Interviewer: The target is a bacterial DUF1952 domain-containing protein: MDRGSKRPSRRTIVREMRGIPFFLLREYLEELGGTATRDDRVEGPGWRADLERMEPFRIGSLSVGQTKITLEMEDHLVDDFMERFSLKTLRAGA

The starting binder is a nanobody: EVQLVESGGGLVQAGGSLRLSCVASGITIRTSAMAWYRQPPGNERDWVATIYKDRIDYADSVKGRFTVSRDNAKNTLYLQMNSLEPEDTATYYCWDEWKGIWGQGTLVTVSS

Predicted complex (target, then binder):
């Protein structure tokens, strides 16, 4: 009798975030239950986020910050996590 | 009117030190997300360091050699650069991440 459970499937989700400072994105991930294990990595139960600074995006004489977020996450966590993450990022500048 | 003005750049020998300043007007350094970037000749701008509240982050290539600080009374951001290497040669820019505003840059040349 096979008593082992299937390992949870994992997904990689990549988002390029504009107009939200790198440190604020890290702070949001920490508020979602993560711990910064490196300056550019936040890990939580069943998930990991890697943050990469990209060249600021130019709009005329101004630039907005760009951060690439790579989430590796157990499938069952995705819907709730992404909803909560989206809510935090909609309040950028808070 | 928001302005950022960098100064303190120059020619320095490898192993030397230099302190850059970024004087701000129209914003308050204490409450802003401020960053230093650098653009080596013929290359894109690379992130160097960011300061926000009590948190300071550094690029791996400068950790232990560069220090960011600010003087809130003078509304000035600083970059202390020690143990300079020829690879640190670049135009250094101050950037307000919330406003998206850059300074004009100050050139640092590190000779071998």
């Amino acid at each position: 009798m096979d008593r082992g459970s299937k390992r949870p499937s994992r997904r990689t989700i990549v988002r390029e975030m504009r107009g939200i400072p790198f440190f604020l994105l890290r702070e949001y991930l920490e508020e979602l239950g993560g711990t910064a294990t490196r300056d550019d990595r936040v890990e939580g139960p069943g998930w990991r986020a890697d943050l990469e600074r990209m060249e600021p995006f130019r709009i005329g004489s101004l630039s907005v910050g760009q951060t690439k977020i790579t989430l590796e996450m157990e499938d069952h966590l995705v819907d709730d996590f992404m909803e909560r993450f989206s809510l935090k990022t909609l309040r950028a500048g808070a | 009117e928001v302005q950022l003005v960098e100064s303190g750049g120059g020619l320095v020998q490898a192993g030397g030190s230099l302190r850059l300043s970024c004087v701000a007007s129209g914003i308050t350094i204490r409450t802003s997300a401020m960053a230093w970037y650098r653009q080596p000749p013929g290359n894109e701008r690379d992130w160097v360091a960011t300061i926000y509240k009590d948190r300071i982050d550094y690029a791996d290539s400068v950790k232990g050699r560069f220090t960011v600080s600010r003087d809130n009374a003078k509304n000035t951001l600083y970059l202390q650069m020690n143990s300079l290497e020829p690879e640190d040669t670049a135009t250094y820019y101050c950037w307000d991440e919330w406003k998206g505003i850059w300074g004009q840059g100050t050139l640092v040349t590190v000779s071998s």

With each chain numbered sequentially, where do they meet?

Designer: On the target's helical side, Phe23 touches binder Ala33 and Tyr52, while Arg26 and Glu30 pair with charges in CDR2. The binder's CDR3 and framework cover target Pro21, Arg53, Pro56, Ser63 and Val64. All structures and binding outcomes here are computational estimates, not measurements.

Interviewer: Each mutant edits the best binder so far, the parent. What about tyrosine 52 to asparagine with aspartate 57 to arginine?

Designer: That is predicted to diminish binding, and no reliable pose emerges. The ring against target Phe23 goes, and a positive charge replaces the salt-bridge partner of target Arg26. Either could hurt.

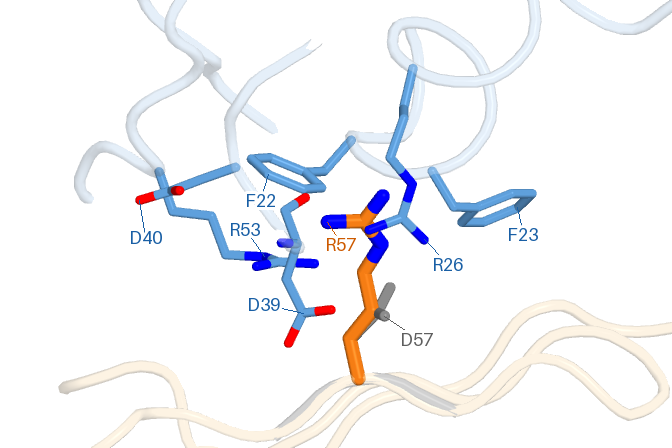
Aspartate 57 to arginine on the parent's pose near target Arg26 and Asp39, with the old side chain gray, the new orange and target residues blue. In every panel, a dashed line is a polar contact in that particular model; the text counts only contacts that most of the models share.

Interviewer: Tyrosine 52 to methionine with glycine 100 to asparagine?

Designer: The calculation disfavors it and cannot place it confidently. Methionine offers target Phe23 no ring, and asparagine may disturb binder Gly100's backbone hydrogen bond with target Ser63.

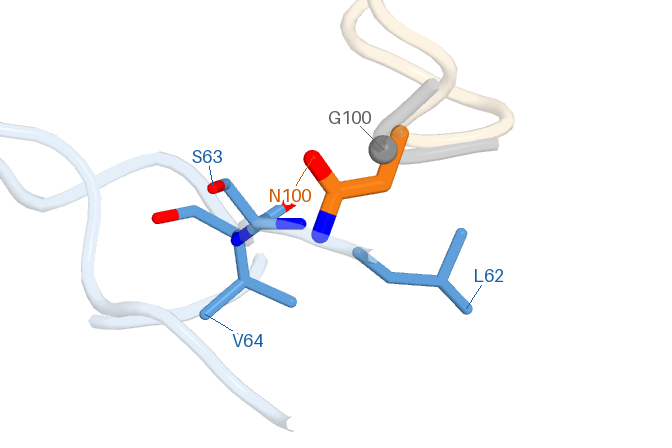
Glycine 100 to asparagine on the parent's pose, near target Ser63.

Interviewer: Tyrosine 52 to aspartate with arginine 55 to glutamate?

Designer: This is expected to be a weaker binder, with an uncertain pose. Aspartate probably suits target Phe23 poorly, and glutamate could repel target Glu30, which forms a salt bridge with the parent's Arg55.

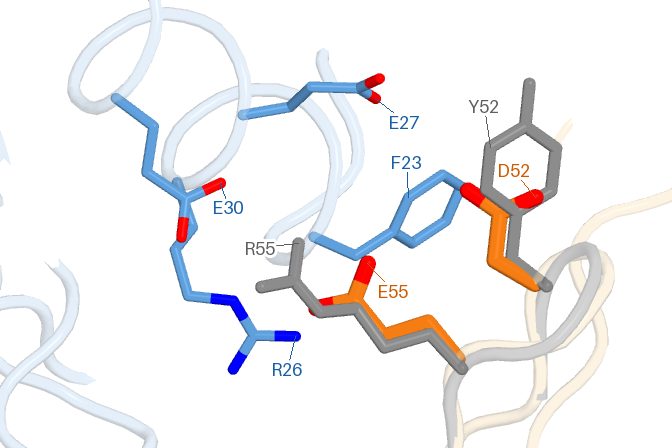
Tyrosine 52 to aspartate and arginine 55 to glutamate on the parent's pose, near target Phe23 and Glu30.

Interviewer: Tyrosine 52 to histidine?

Designer: It is predicted to bind far more tightly and becomes the parent. Histidine still rests against target Phe23, and binder Ile101 gains contact with target Leu62. The smaller aromatic ring may let the nanobody seat better.

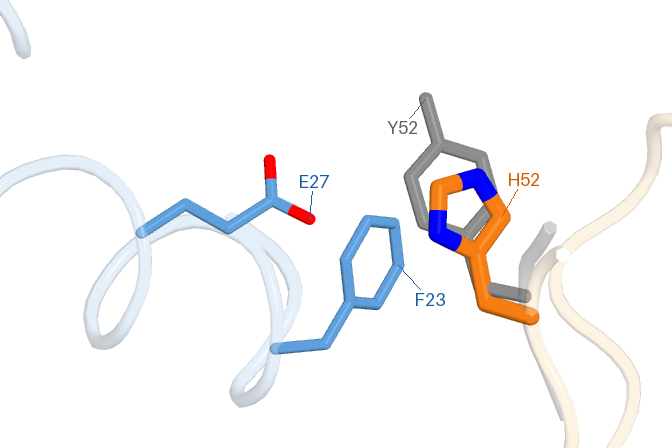
Tyrosine 52 to histidine beside target Phe23 and Glu27.

Interviewer: Arginine 55 to lysine with isoleucine 101 to valine?

Designer: Predicted binding is about unchanged, so the parent stays. Lysine gives up packing against target Arg26 and trades a salt bridge with target Glu30 for one with Asp39. Valine preserves the contact with target Leu62.

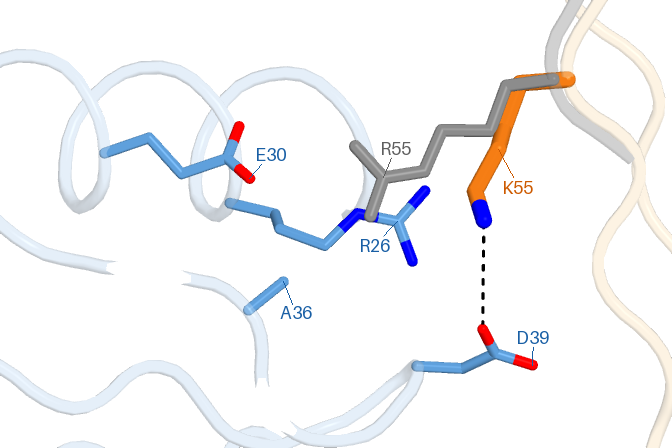
Arginine 55 to lysine among target Arg26, Glu30 and Asp39.

Interviewer: Aspartate 57 to serine with glycine 100 to asparagine?

Designer: By the model, this mutant is much less likely to bind, and its placement is unresolved. Serine cannot keep the salt bridge to target Arg26, while asparagine might disrupt the backbone bond to target Ser63.

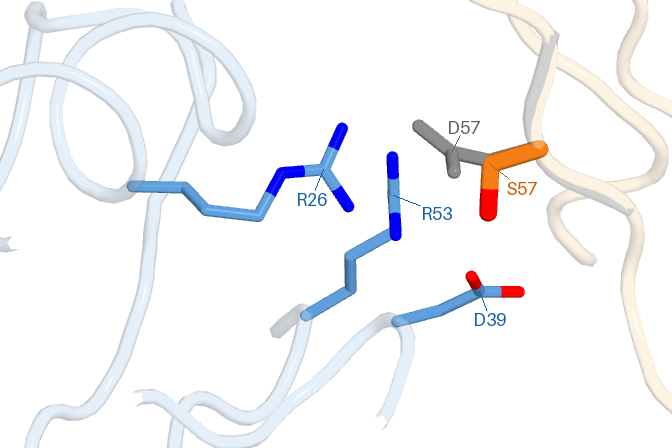
Aspartate 57 to serine on the parent's pose, near target Arg26 and Arg53.

Interviewer: Tryptophan 98 to arginine?

Designer: Predicted binding diminishes sharply, leaving no dependable pose. Tryptophan covers target Pro21, Phe23 and Leu24, a hydrophobic patch that probably accommodates a charge badly.

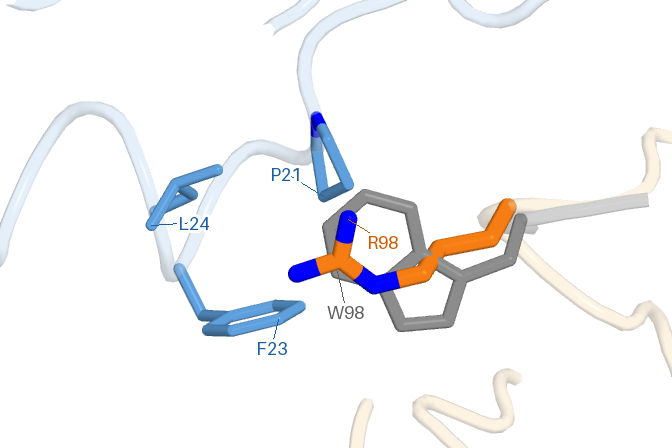
Tryptophan 98 to arginine beside target Pro21, Phe23 and Leu24.

Interviewer: Tyrosine 58 to aspartate with tryptophan 98 to valine?

Designer: Together they are predicted to boost binding, and both carry forward. Of tryptophan's target contacts, valine keeps only Phe23. Binder position 58, previously without a steady partner, now puts a negative charge near target Asp39. Binder Asp57 gains packing against that same aspartate, and binder Ile101 leaves target Leu62. These contacts do not readily explain the gain.

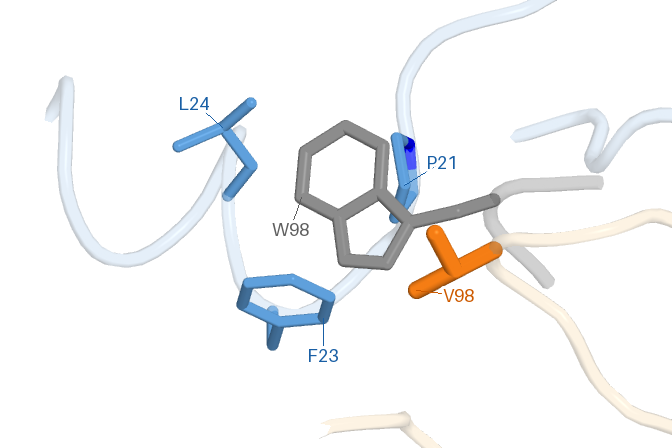
Tryptophan 98 to valine beside target Pro21, Phe23 and Leu24.

Interviewer: Lysine 99 to arginine with glycine 100 to glutamate?

Designer: The calculation favors this mutant, making it the parent. Lysine only grazes target Leu62, and arginine has no consistent partner. Glutamate exchanges glycine's bond to target Ser63 for packing against target Val64 and a hydrogen bond to the Gly65 backbone.

The interface also shifts. Binder Tyr37, Arg45 and Thr50 gain hydrogen bonds to target Met54, Glu55 and Arg53 respectively, while binder Trp95 leaves target Val64 and Gly65, and binder Glu97 leaves target Pro21. The new bonds may outweigh the lost packing, but neither edit can take sole credit.

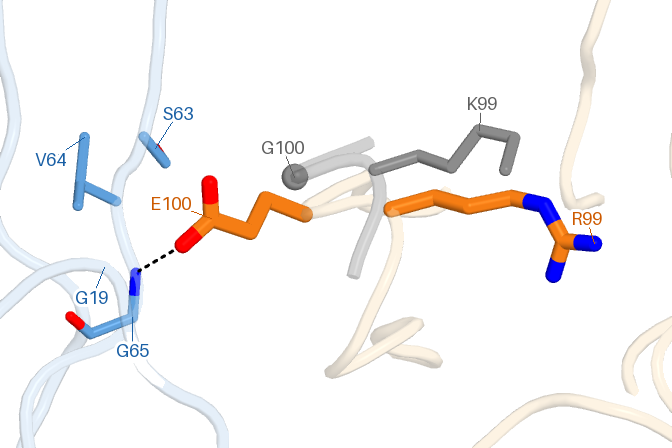
Lysine 99 to arginine and glycine 100 to glutamate near target Ser63, Val64 and Gly65.

Interviewer: Histidine 52 to asparagine?

Designer: A much weaker binder is expected, with no settled pose. Asparagine is also polar but is not aromatic, which suggests that histidine's ring matters against target Phe23.

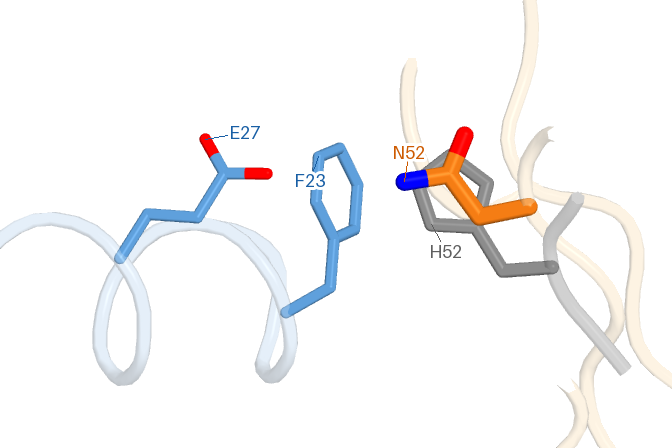
Histidine 52 to asparagine beside target Phe23 and Glu27.

Interviewer: Threonine 50 to asparagine with glutamate 100 to leucine?

Designer: The calculation strongly disfavors the pair and finds no convincing arrangement. Asparagine may not reproduce threonine's packing and hydrogen bond with target Arg53, and leucine's side chain cannot hydrogen-bond to target Gly65.

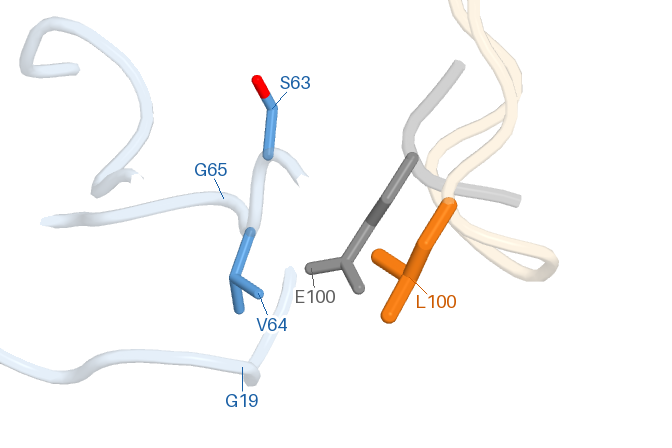
Glutamate 100 to leucine near target Val64 and Gly65.

Interviewer: Histidine 52 to alanine with aspartate 57 to asparagine?

Designer: It is predicted to bind far more weakly, without a clear pose. It loses both the ring against target Phe23 and a charge that, in this parent, bridges target Arg26 and Arg53.

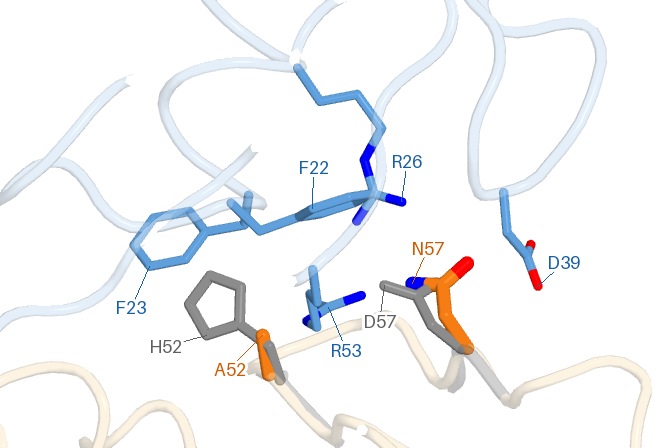
Histidine 52 to alanine and aspartate 57 to asparagine on the parent's pose, near target Phe23, Arg26 and Arg53.

Interviewer: Valine 98 to phenylalanine?

Designer: Binding becomes much less likely, by the model, and no trustworthy pose remains. The ring might fit poorly where valine meets target Phe23. Size alone is an incomplete explanation, though, since earlier parents accommodate tryptophan.

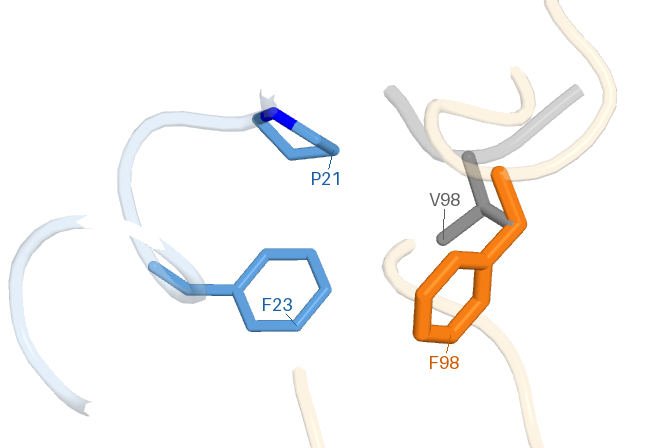
Valine 98 to phenylalanine beside target Pro21 and Phe23.

Interviewer: Aspartate 58 to serine with glutamate 97 to aspartate?

Designer: These edits are predicted to diminish binding greatly, leaving the pose uncertain. The parent's Glu97 forms a salt bridge with target Arg53, which the shorter aspartate may not reach. Serine removes a like charge near target Asp39, but any relief appears insufficient.

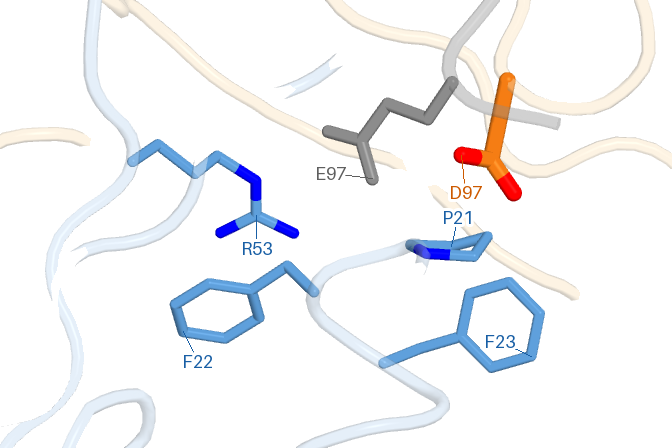
Glutamate 97 to aspartate on the parent's pose, near target Phe22 and Arg53.

Interviewer: Glutamate 100 to methionine?

Designer: This mutant is predicted to bind more weakly. Methionine retains the packing against target Val64 but loses the hydrogen bond to the Gly65 backbone, suggesting that glutamate's polar tip contributes.

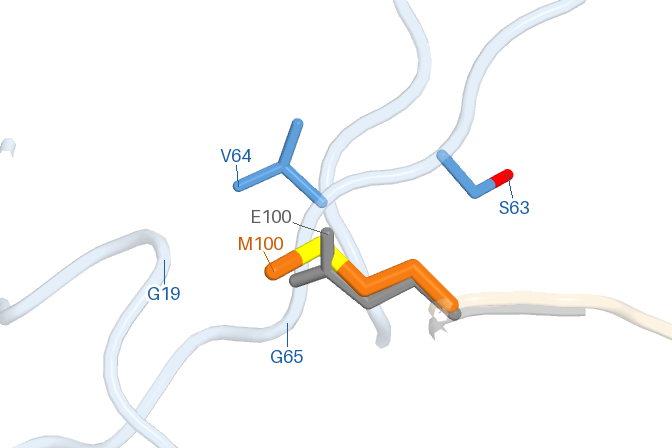
Glutamate 100 to methionine near target Val64 and Gly65.

Interviewer: Arginine 55 to serine with isoleucine 56 to leucine?

Designer: The calculation disfavors it. Arginine lies against target Arg26 despite their like charges, whereas serine makes no lasting contact. Leucine, like isoleucine, only brushes target Asp39, so the lost packing is a plausible cause.

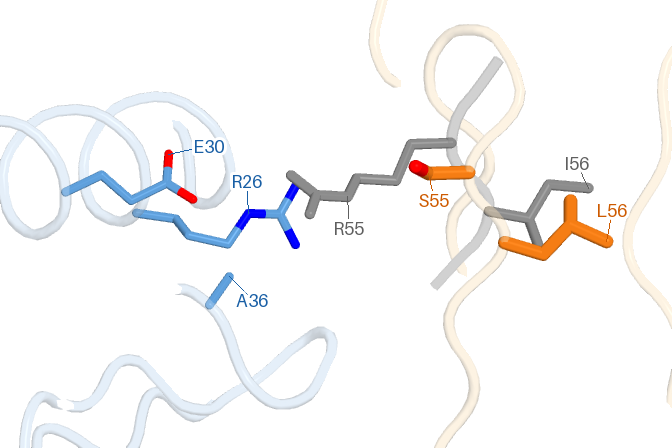
Arginine 55 to serine and isoleucine 56 to leucine near target Arg26 and Glu30.

Interviewer: Threonine 50 to serine with glutamate 97 to histidine?

Designer: It is expected to be a far weaker binder and cannot be placed reliably. Both original residues hold target Arg53. Serine offers less packing surface, and histidine cannot supply the salt bridge's negative charge.

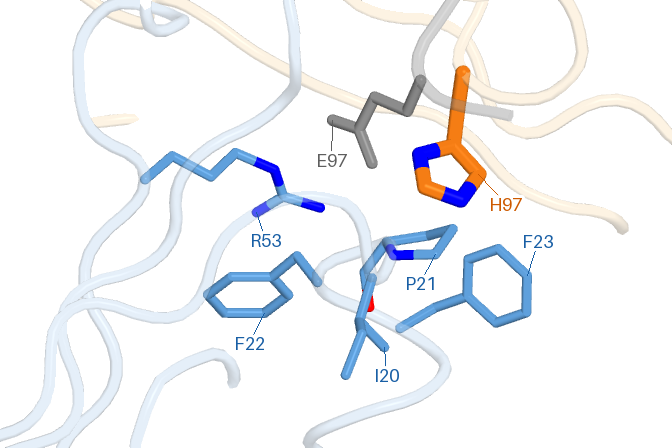
Glutamate 97 to histidine on the parent's pose, near target Phe22 and Arg53.

Interviewer: Aspartate 57 to histidine with glutamate 100 to tyrosine?

Designer: Much weaker binding is predicted, with no well-defined pose. Rings replace two acids, probably sacrificing the salt bridges to target Arg26 and Arg53 and the bond to target Gly65.

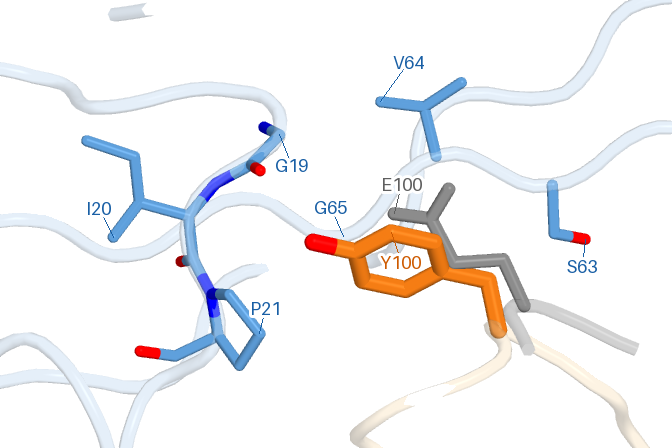
Glutamate 100 to tyrosine near target Gly19, Val64 and Gly65.

Interviewer: Alanine 33 to isoleucine with aspartate 58 to histidine?

Designer: The model finds it far less likely to bind and leaves its position unresolved. Isoleucine may crowd target Phe23 where alanine fits, though the effect of replacing the acid near target Asp39 cannot be separated out.

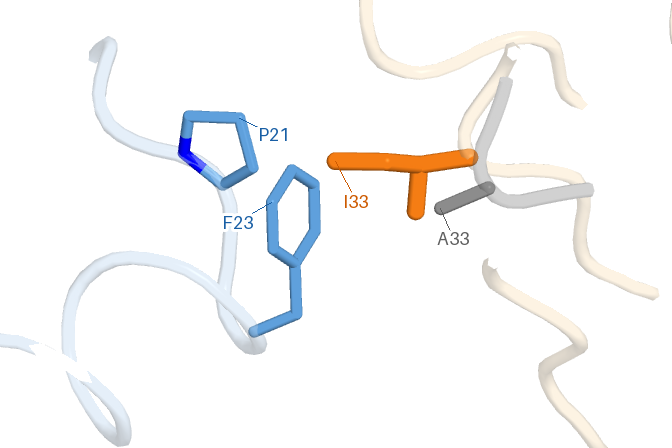
Alanine 33 to isoleucine on the parent's pose, near target Pro21 and Phe23.

Interviewer: Which design comes out best overall?

Designer: The one combining tyrosine 52 to histidine, tyrosine 58 to aspartate, tryptophan 98 to valine, lysine 99 to arginine and glycine 100 to glutamate. It is predicted to bind far more tightly than the start, with a confidently modelled interface.

Its sequence is: EVQLVESGGGLVQAGGSLRLSCVASGITIRTSAMAWYRQPPGNERDWVATIHKDRIDDADSVKGRFTVSRDNAKNTLYLQMNSLEPEDTATYYCWDEVREIWGQGTLVTVSS

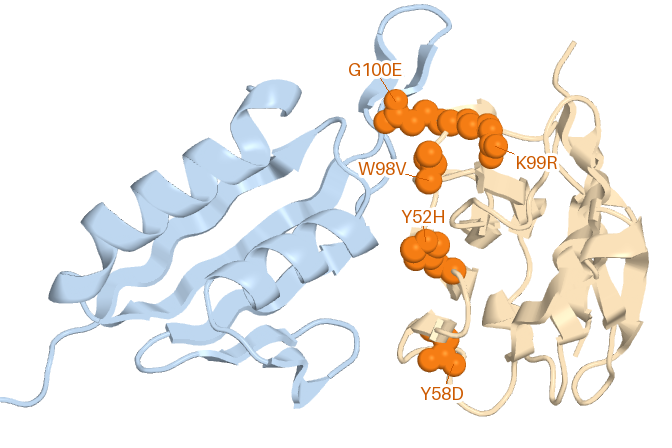
The final complex, with the target pale blue, the binder pale orange and side chains that differ from the start as orange spheres.

Interviewer: What does this target want from a binder?

Designer: Around target Phe23, the predictions favor compact binder side chains: Ala33, Val98 and especially the small ring of His52. Target Arg26 and Arg53 suit acids, with binder Asp57 bridging both and Glu97 pairing with Arg53, supported by binder Thr50 and Arg55. Binder Glu100 combines packing against target Val64 with a hydrogen bond to Gly65. Binder Tyr37, Trp95 and Trp102 surround target Pro56, although no mutant tests them.

The predictions disfavor losing the ring at binder position 52, arginine or phenylalanine at 98, and methionine in place of Glu100. Replacing binder Ala33, Thr50, Asp57, Asp58 or Glu97 also looks risky, though that evidence comes only from paired edits.